The site addressed here, on glutaredoxin from Synergistes jonesii, poses a mixed chemical problem. Nonpolar side chains on a helix and its neighboring loops sit among charged ones, so a binder must cover a greasy surface without burying a charge unpaired. The binder is an antibody Fv. All structures and outcomes are computational predictions, and none has been checked by experiment.

Target sequence: MDVNVYVSKSCPWCRKVEELLDGLGIKYTAMDISGDRDAAMELVKKTKTMAVPVTKIGEKYIVGYQPDEIKAALGISG

Starting design: VH: EVQLQQSGAELVKPGASVKLSCTASGFALELLALHWVKQRPEKGLEWIGRILPLILEVKYDPKFQDKATITADTSSNTAYLQLSSLTSEDTAVYYCAGYDFQGRHYWGQGTTLTVSS VL: DIQMTQSPASLSASVGETVTITCRASGNIGNDIAWYQQKQGKSPQLLVYNADILADGVPSRFSGSGSGTQYSLKINSLQPEDFGSYYCQHKLQDPATFGGGTKLEIK

Here is the predicted structure of the unmutated complex.
Amino acid sequence: MDVNVYVSKSCPWCRKVEELLDGLGIKYTAMDISGDRDAAMELVKKTKTMAVPVTKIGEKYIVGYQPDEIKAALGISG
Amino acid sequence: EVQLQQSGAELVKPGASVKLSCTASGFALELLALHWVKQRPEKGLEWIGRILPLILEVKYDPKFQDKATITADTSSNTAYLQLSSLTSEDTAVYYCAGYDFQGRHYWGQGTTLTVSS
Amino acid sequence: DIQMTQSPASLSASVGETVTITCRASGNIGNDIAWYQQKQGKSPQLLVYNADILADGVPSRFSGSGSGTQYSLKINSLQPEDFGSYYCQHKLQDPATFGGGTKLEIK
Repeated sequence: MDVNVYVSKSCPWCRKVEELLDGLGIKYTAMDISGDRDAAMELVKKTKTMAVPVTKIGEKYIVGYQPDEIKAALGISG
Repeated sequence: EVQLQQSGAELVKPGASVKLSCTASGFALELLALHWVKQRPEKGLEWIGRILPLILEVKYDPKFQDKATITADTSSNTAYLQLSSLTSEDTAVYYCAGYDFQGRHYWGQGTTLTVSS
Repeated sequence: DIQMTQSPASLSASVGETVTITCRASGNIGNDIAWYQQKQGKSPQLLVYNADILADGVPSRFSGSGSGTQYSLKINSLQPEDFGSYYCQHKLQDPATFGGGTKLEIK
């Protein structure tokens, strides 16, 4: 299951998501949308929001710092 | 410094239309989710709708679908709210509010609209 | 559409007291809730976003909590400048609805 985290520069809550995934031992790709208009546009089209962090797990997009939703999407119960 | 500057107060007659503006400075409008909010005297905040200028997508609360039209002009860094077929129910303060990717929120100072015969 | 039920509608408290304002969402909002303070005649100002993240420049006596459908804003040790109106809002989906508001008055 591919895990990506869409982030930007100077984003404390992006760091919080990354810390969560690191603590869970999850391998992920951080995708910095700063200065990448096409990536930002794609993210907005998929989520209908102007926000980071966004955690993509498979085909599911989780907007914001949502530890319980992220764990659930990963199949982790605690 | 990022600011949202709204157009000045409006006094209009019932049945008319009005177009309110919200100009961003210090920040590119297309990097904001731009929302419009209505507040009648002594009432709460009502969400009208929003535009995502990066993709020019607009959504409305169904209550405002036939009342409001939201547009943006990225070359002038300005979003607009047009209100049609005005009645006394439209008398309110109208705010624009912008949300950037990092979760920072910016509110305009509000525009007072008075609909009076 | 997700509705936000905010309570209480009004609240009287003294300087130094601790108060809690709550919002219940009619569906899961994934911690996508913001809290605003509005002073008379002014625009709303962000206090808390993503349920528990304090906005820049907001005093640490403010805190947010909750998950799923139940969320709270807590104000510890009330100061004179904290009196005013408070609103919650979710933005998870459109329409991004507001709670009905809480007017916090000095006792």

Heavy- and light-chain residues carry the prefixes H: and L:, and target residues carry none. Numbering runs sequentially along each chain and follows no antibody scheme.

At the start, H:L52, H:L54 and H:I55 of CDR-H2 lie against the helix bearing A40, M41, V44 and K45. H:F101 of CDR-H3 contacts I33, A40, V44, M50 and A51, and H:A33 also meets M50. Salt bridges join H:E30 to R37 and H:E57 to K48. Each variant is built on, and compared with, the best design so far, called the working design.

## Variant 1: CDR-L3

L:Q93G removes a glutamine that makes no steady contact with the target. The modelled interface improves, and the variant becomes the working design. The glycine makes no contact either, but its neighbor L:L92 now rests on A51. Added backbone freedom may let the loop settle closer.

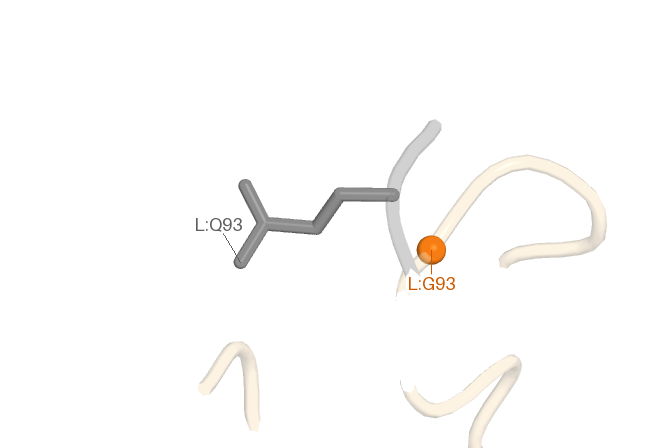
L:Q93G is shown with the old binder laid onto the new pose, the old side chain gray and the new residue orange; target residues, blue in close-ups, are too distant to be drawn. Throughout, dashed lines are the polar contacts of just the one model drawn; the text goes by what most predictions agree on, which may be fewer bonds.

## Variant 2: CDR-H1 and CDR-L3

H:L32Y/L:L92V replaces a leucine that only grazes M50 and another that lies against T49 and A51. The variant is inferior by the score and is dropped. The tyrosine still only grazes M50, the valine meets V63 instead, and H:L52 loses V44. The bulky ring may disturb nearby heavy-chain packing, although neither substitution is tested alone.

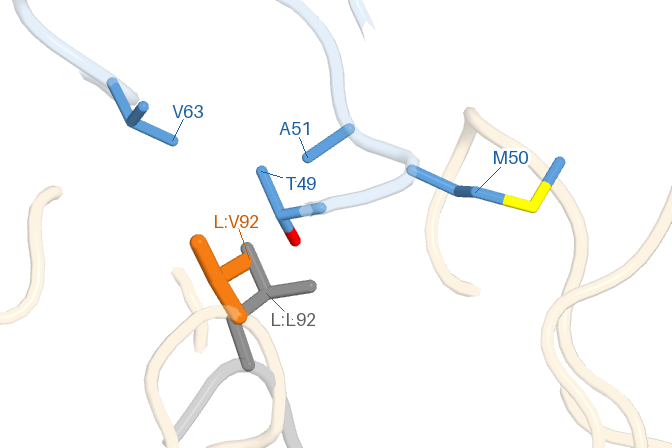
L:L92V is shown with target residues T49, M50, A51 and V63.

## Variant 3: CDR-L2

L:N50S shortens an asparagine that packs against W13 and hydrogen-bonds to it through the backbone. The modelled interface is essentially unchanged, and the asparagine stays. Serine keeps the packing without the hydrogen bond, suggesting that this bond contributes little.

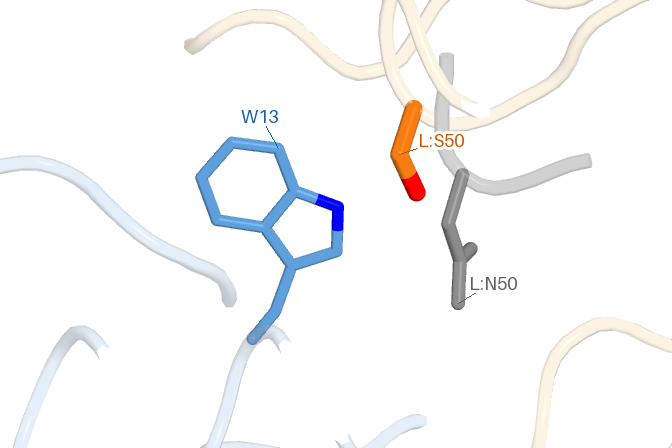
L:N50S is shown beside target W13.

## Variant 4: CDR-H2

H:R50K/H:L52W alters an arginine bonded to the K48 backbone and a leucine seated on V44 and K48. The variant is expected to be a far weaker binder and is discarded. No reliable pose emerges, so new contacts cannot be assigned. Tryptophan may be too large for the leucine's place, though the lysine could contribute.

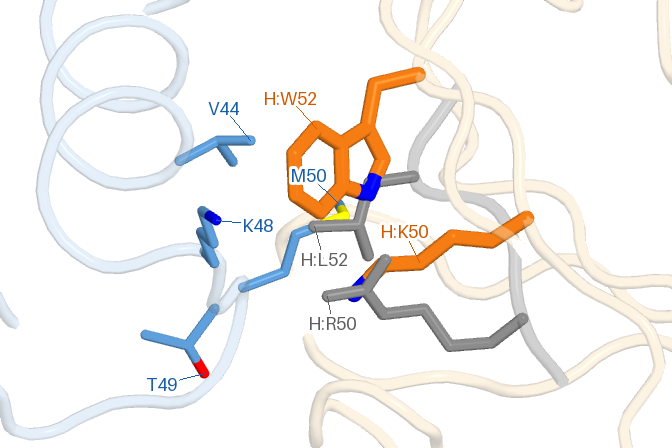
H:R50K/H:L52W is shown with target V44, K48, T49 and M50.

## Variant 5: CDR-H1, CDR-H2 and CDR-L3

H:L31F/H:L54I/L:L92S changes three leucines. The first brushes M50, the second covers R37, A40, M41 and V44, and the third contacts T49 and A51. By the score the variant is about level, and it is not adopted. The phenylalanine reaches G35, R37 and A40, and H:E30 adds packing on R37. The isoleucine keeps all but R37, while the serine has no steady partner. Gains and losses may cancel.

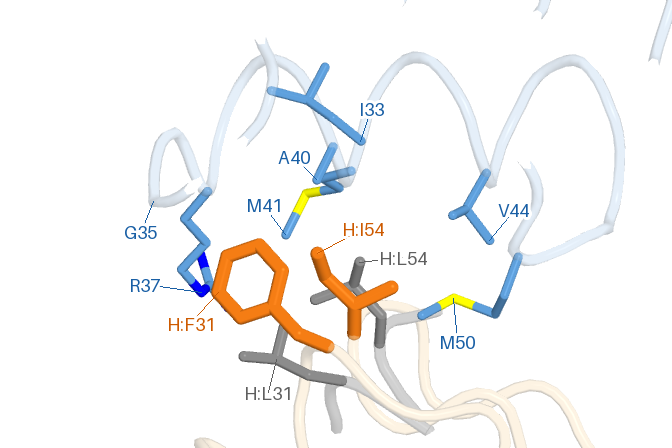
H:L31F/H:L54I is shown with target residues including G35, R37, A40, M41 and V44.

## Variant 6: CDR-H1 and CDR-H2

H:L32I/H:I55K replaces the leucine at the edge of M50 and an isoleucine packed against V44 and K45. The modelled interface deteriorates sharply, and neither substitution is kept. The binder cannot be placed with confidence. A plausible cause is the lysine, which would bring a positive charge onto nonpolar V44 and close to K45 and K48.

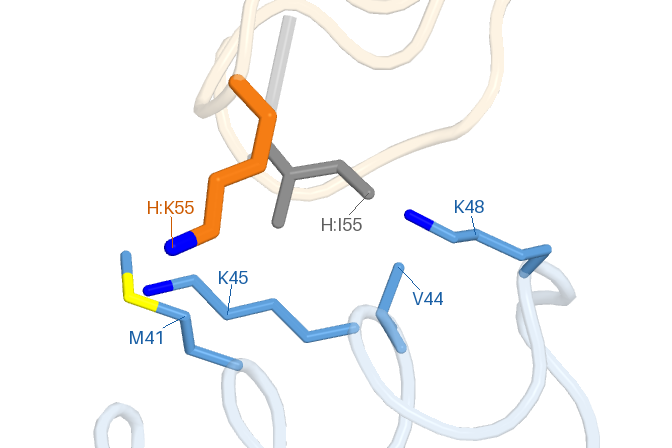
H:I55K is laid onto the earlier design's pose, beside target M41, V44, K45 and K48.

## Variant 7: the helix face and K48

H:L32V/H:L54M/H:E57D changes the leucine grazing M50, the leucine spanning R37, A40, M41 and V44, and the glutamate that both packs and pairs with K48. This variant is expected to be a stronger binder, and all three substitutions enter the working design.

The valine remains marginal to M50, the methionine covers A40, M41 and V44, and the aspartate keeps only the salt bridge. With no new partners, the contacts do not explain the gain. Flexible methionine may fit the helix better, or the shorter acid may hold K48 with less conformational cost.

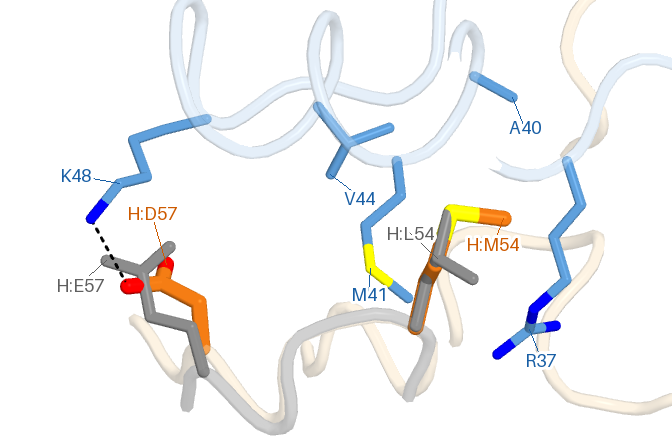
H:L54M/H:E57D is shown with target R37, A40, M41, V44 and K48.

## Variant 8: around T49, M50 and P12

H:A33E/L:I53L/L:L92Q replaces nonpolar residues that contact M50, P12 and A51, respectively. The modelled interface deteriorates, so the working design stands. The glutamate stays on M50 and hydrogen-bonds to its backbone and to T49, and the glutamine also bonds to T49. L:L53 retains P12, and H:F101 gains L43. The new bonds may not repay the cost of stripping water from polar groups, particularly a carboxylate beside M50.

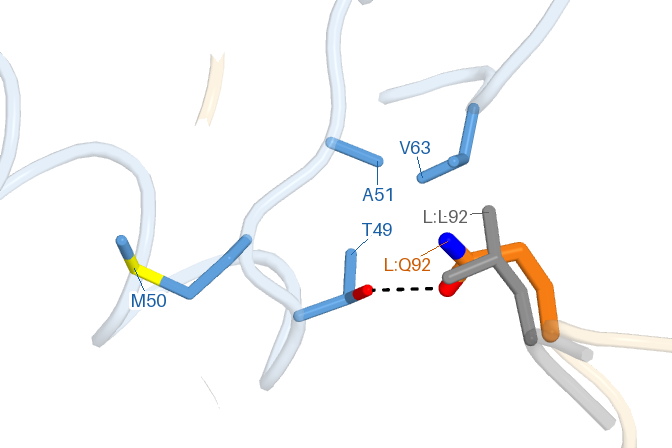
L:L92Q is shown with target T49, M50, A51 and V63.

## Variant 9: around M50 and K48

H:A33V/H:L52S/H:D57T alters the alanine on M50, the leucine on V44 and K48, and the aspartate paired with K48. The result is far inferior by the score and is rejected. Prediction yields no dependable complex. Serine offers little nonpolar surface and threonine no charge, so K48 probably loses both forms of support, while valine may crowd M50.

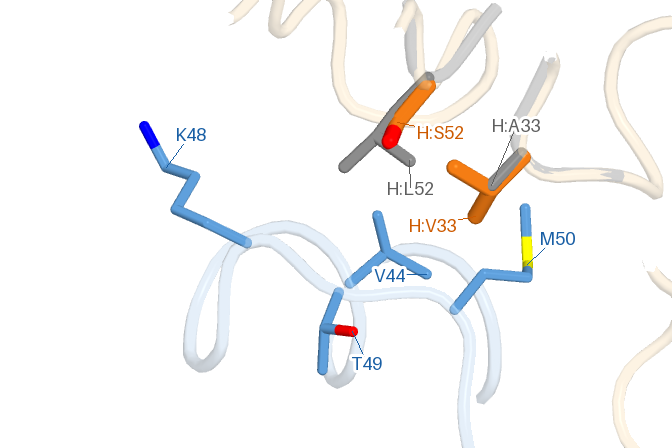
H:A33V/H:L52S is laid onto the earlier design's pose, with target V44, K48, T49 and M50.

## Variant 10: CDR-L1

L:N31G removes an asparagine side chain that lies against W13. Expected binding is about the same, and the substitution is not carried forward. Glycine scarcely reaches W13, which suggests that the original contact is dispensable.

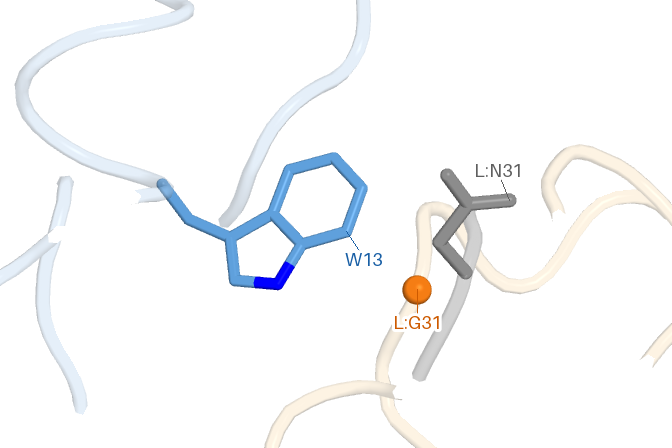
L:N31G is shown beside target W13.

## Variant 11: around W13 and K48

H:R50L/L:N31H/L:N50Y replaces the arginine bonded to the K48 backbone and both asparagines on W13. The modelled interface holds level, leaving the working design as it is.

The leucine makes no steady contact, but H:K59 takes over the bond to K48, so the arginine appears replaceable. The histidine meets W13 and Y65, the tyrosine keeps the asparagine's interactions and bonds to the V52 backbone, and L:I53 gains W13. These additional contacts bring no evident net benefit.

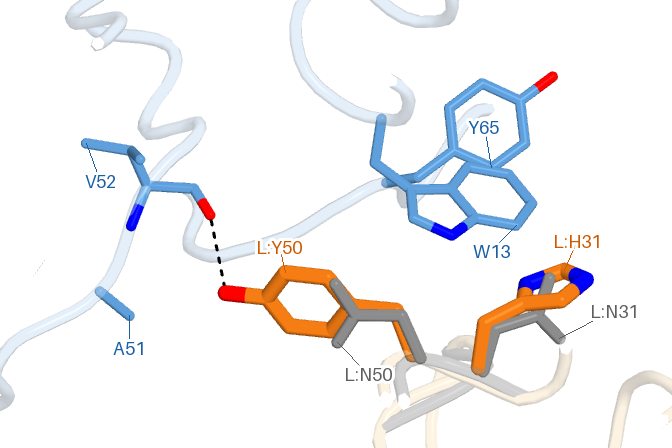
L:N31H/L:N50Y is shown with target W13, A51, V52 and Y65.

## Variant 12: two acidic residues

H:E30D/L:D94Y shortens the glutamate paired with R37 and replaces an aspartate that has no steady target contact. A weaker binder is expected, and the variant is set aside. The salt bridge survives, the tyrosine bonds to the K48 backbone, and L:L92 moves from A51 to V63. The contacts give no clear cause, although losing a negative charge near K48 may matter.

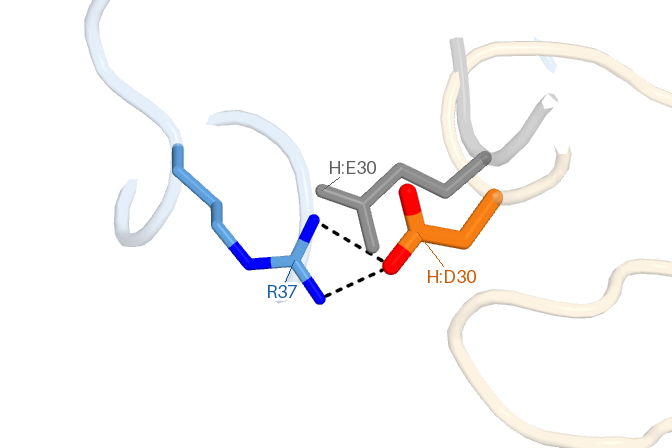
H:E30D is shown beside target R37.

## Variant 13: CDR-H2 and CDR-L1

H:L56G/L:G30K removes a leucine without steady contacts and adds a side chain where glycine skims Y65. The variant is comparable by the score and is not retained. The new glycine has no partner, and the lysine lies along Q66. H:F101 exchanges A40 for L43, L:N31 loses W13, and L:L92 loses A51. These losses may offset the lysine's contact.

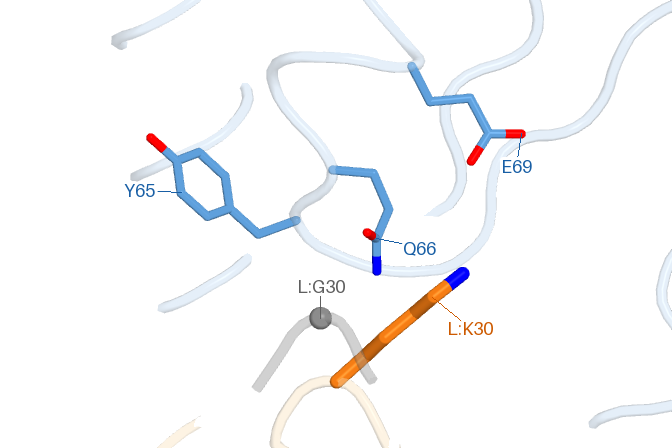
L:G30K is shown with target Y65, Q66 and E69.

## Variant 14: three heavy-chain loops

H:L31A/H:I55F/H:F101Y changes a leucine marginal to M50, the isoleucine on V44, K45 and K48, and the phenylalanine surrounded by I33, A40, V44, M50, A51 and V52. The modelled interface deteriorates severely, and the variant is abandoned. No trustworthy pose remains to inspect. Tyrosine would push a hydroxyl into a nonpolar pocket, and a ring at H:55 may clash with the helix, but their effects cannot be separated.

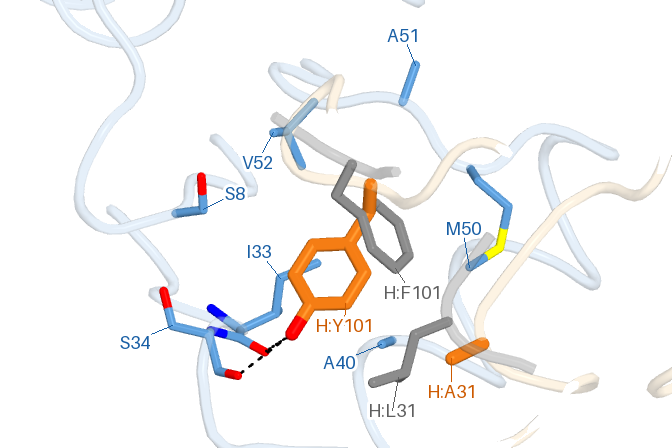
H:L31A/H:F101Y is shown with target residues including I33, A40, M50, A51 and V52.

## Variant 15: two glycines

H:G103Y/L:G30K adds side chains at a CDR-H3 position with no steady contact and at the CDR-L1 position skimming Y65. The variant is superior by the score and becomes the working design.

The tyrosine hydrogen-bonds to the V52 backbone, and the lysine packs on Q66 and forms a salt bridge with E69. H:F101 gains L43 and L:I53 gains W13, while L:N50 loses its bond to W13 and L:L92 leaves A51. The same lysine gave neither a salt bridge nor a net gain in variant 13, so its value may depend on the accompanying substitution.

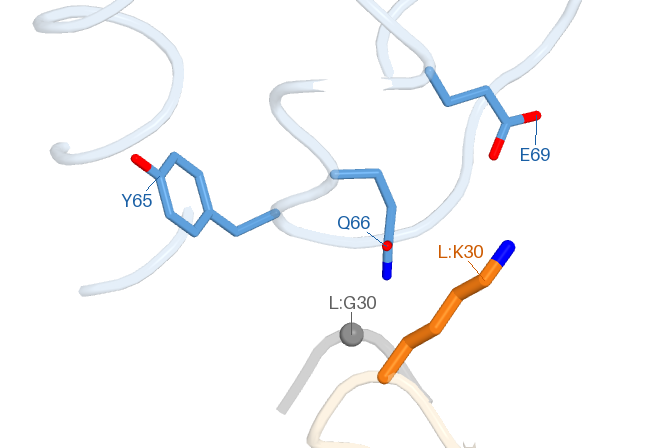
L:G30K is shown here with target Y65, Q66 and E69.

## Variant 16: CDR-H3 and CDR-L2

H:F101E/L:N50A/L:I53L replaces the phenylalanine that contacts I33, L43, V44, M50, A51 and V52 and makes a backbone hydrogen bond to S8. It also alters L:N50, on W13, and L:I53, on P12 and W13. A much weaker binder is expected, and nothing is carried forward.

The glutamate touches only S8 and V52. Both new light-chain residues keep W13, but P12 is released, H:A33 loses M50, and L:N31 loses W13. The likeliest cause is a carboxylate's inability to stand in for the ring in a nonpolar pocket.

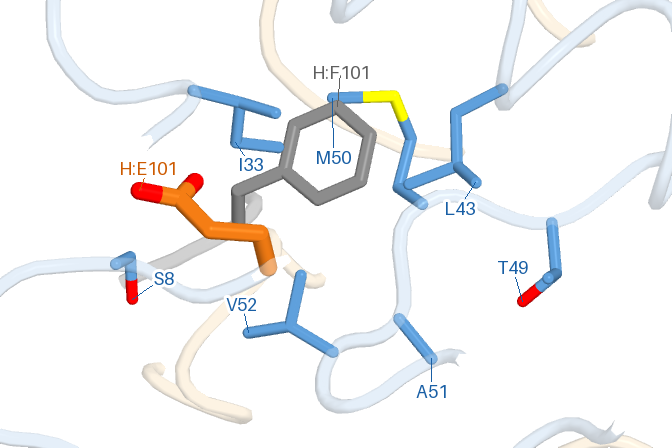
H:F101E is shown with target residues including S8, I33, L43, M50 and V52.

## Variant 17: CDR-H2 and CDR-H3

H:L52F/H:I55L/H:Y99F changes the leucine on V44 and K48, the isoleucine on V44, K45 and K48, and a tyrosine on M50. The modelled interface deteriorates, and the working design is kept. H:F52 extends to T49 and M50, H:L55 trades K48 for M41, and H:F99 stays on M50. L:L92 regains A51, but H:M54 loses V44. Reshaping these side chains may spoil the fit of CDR-H2 around V44, even though they remain hydrophobic.

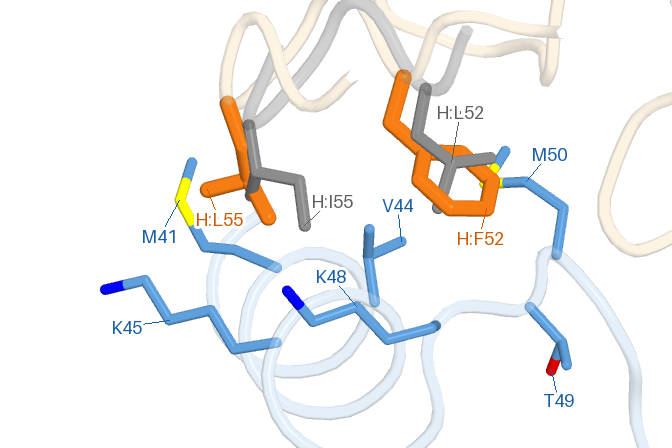
H:L52F/H:I55L is shown with target M41, V44, K45, K48, T49 and M50.

## Variant 18: the pocket and P12

H:F101L/L:I53Y replaces the phenylalanine in the nonpolar pocket and the isoleucine on P12 and W13. The variant is inferior by the score and is not adopted. The leucine keeps I33, M50, A51 and the bond to S8, but no longer reaches L43, V44 or V52. The new tyrosine preserves both contacts, and H:Y103 gains C11. An incompletely filled pocket is the probable explanation.

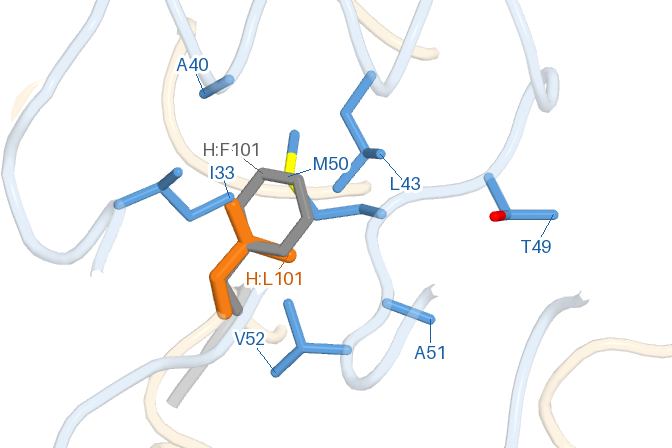
H:F101L is shown with target residues including I33, L43, M50, A51 and V52.

## The final design and what the site favors

The best design overall is variant 15, which carries H:L32V/H:L54M/H:E57D/H:G103Y/L:G30K/L:Q93G. It is expected to be a much stronger binder than the starting design, although its modelled interface has only moderate confidence.

Final design: VH: EVQLQQSGAELVKPGASVKLSCTASGFALELVALHWVKQRPEKGLEWIGRILPMILDVKYDPKFQDKATITADTSSNTAYLQLSSLTSEDTAVYYCAGYDFQYRHYWGQGTTLTVSS VL: DIQMTQSPASLSASVGETVTITCRASGNIKNDIAWYQQKQGKSPQLLVYNADILADGVPSRFSGSGSGTQYSLKINSLQPEDFGSYYCQHKLGDPATFGGGTKLEIK

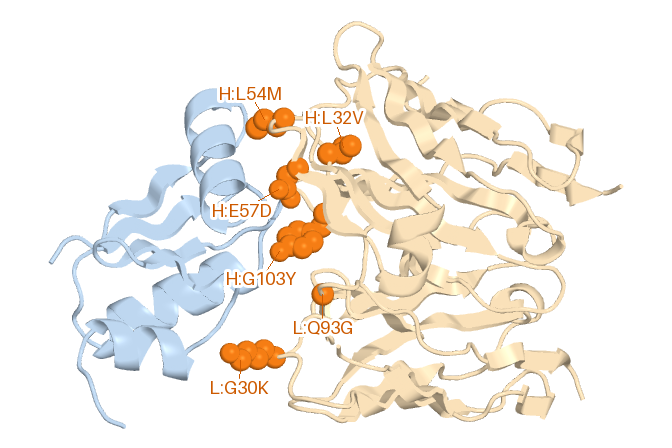
The final complex is shown with the target pale blue, the binder pale orange, and side chains that differ from the start as orange spheres.

Because most substitutions come in groups, preferences at single positions are inferences. The predictions favor a close-fitting nonpolar core, with phenylalanine at H:101 among I33, L43, V44, M50, A51 and V52. Around V44 they favor leucine at H:52, isoleucine at H:55 and a nonpolar chain such as methionine at H:54. A small alanine at H:33 lies against M50, alongside H:Y99.

At the rim, the favored pattern is complementary charge: glutamate at H:30 for R37, aspartate at H:57 for K48, and lysine at L:30 for E69, the last together with tyrosine at H:103 bonded to the V52 backbone. Glycine at L:93 is the only substitution that helps when tested alone, while L:31 and L:50 tolerate varied side chains against W13.

The predictions argue against charges at H:33, H:55 or H:101, aromatic rings at H:52 or H:55, and smaller or more polar residues at H:52 or H:101. Extra hydrogen bonds and contacts do not by themselves improve the modelled interface, and appear most useful when the nonpolar core stays intact.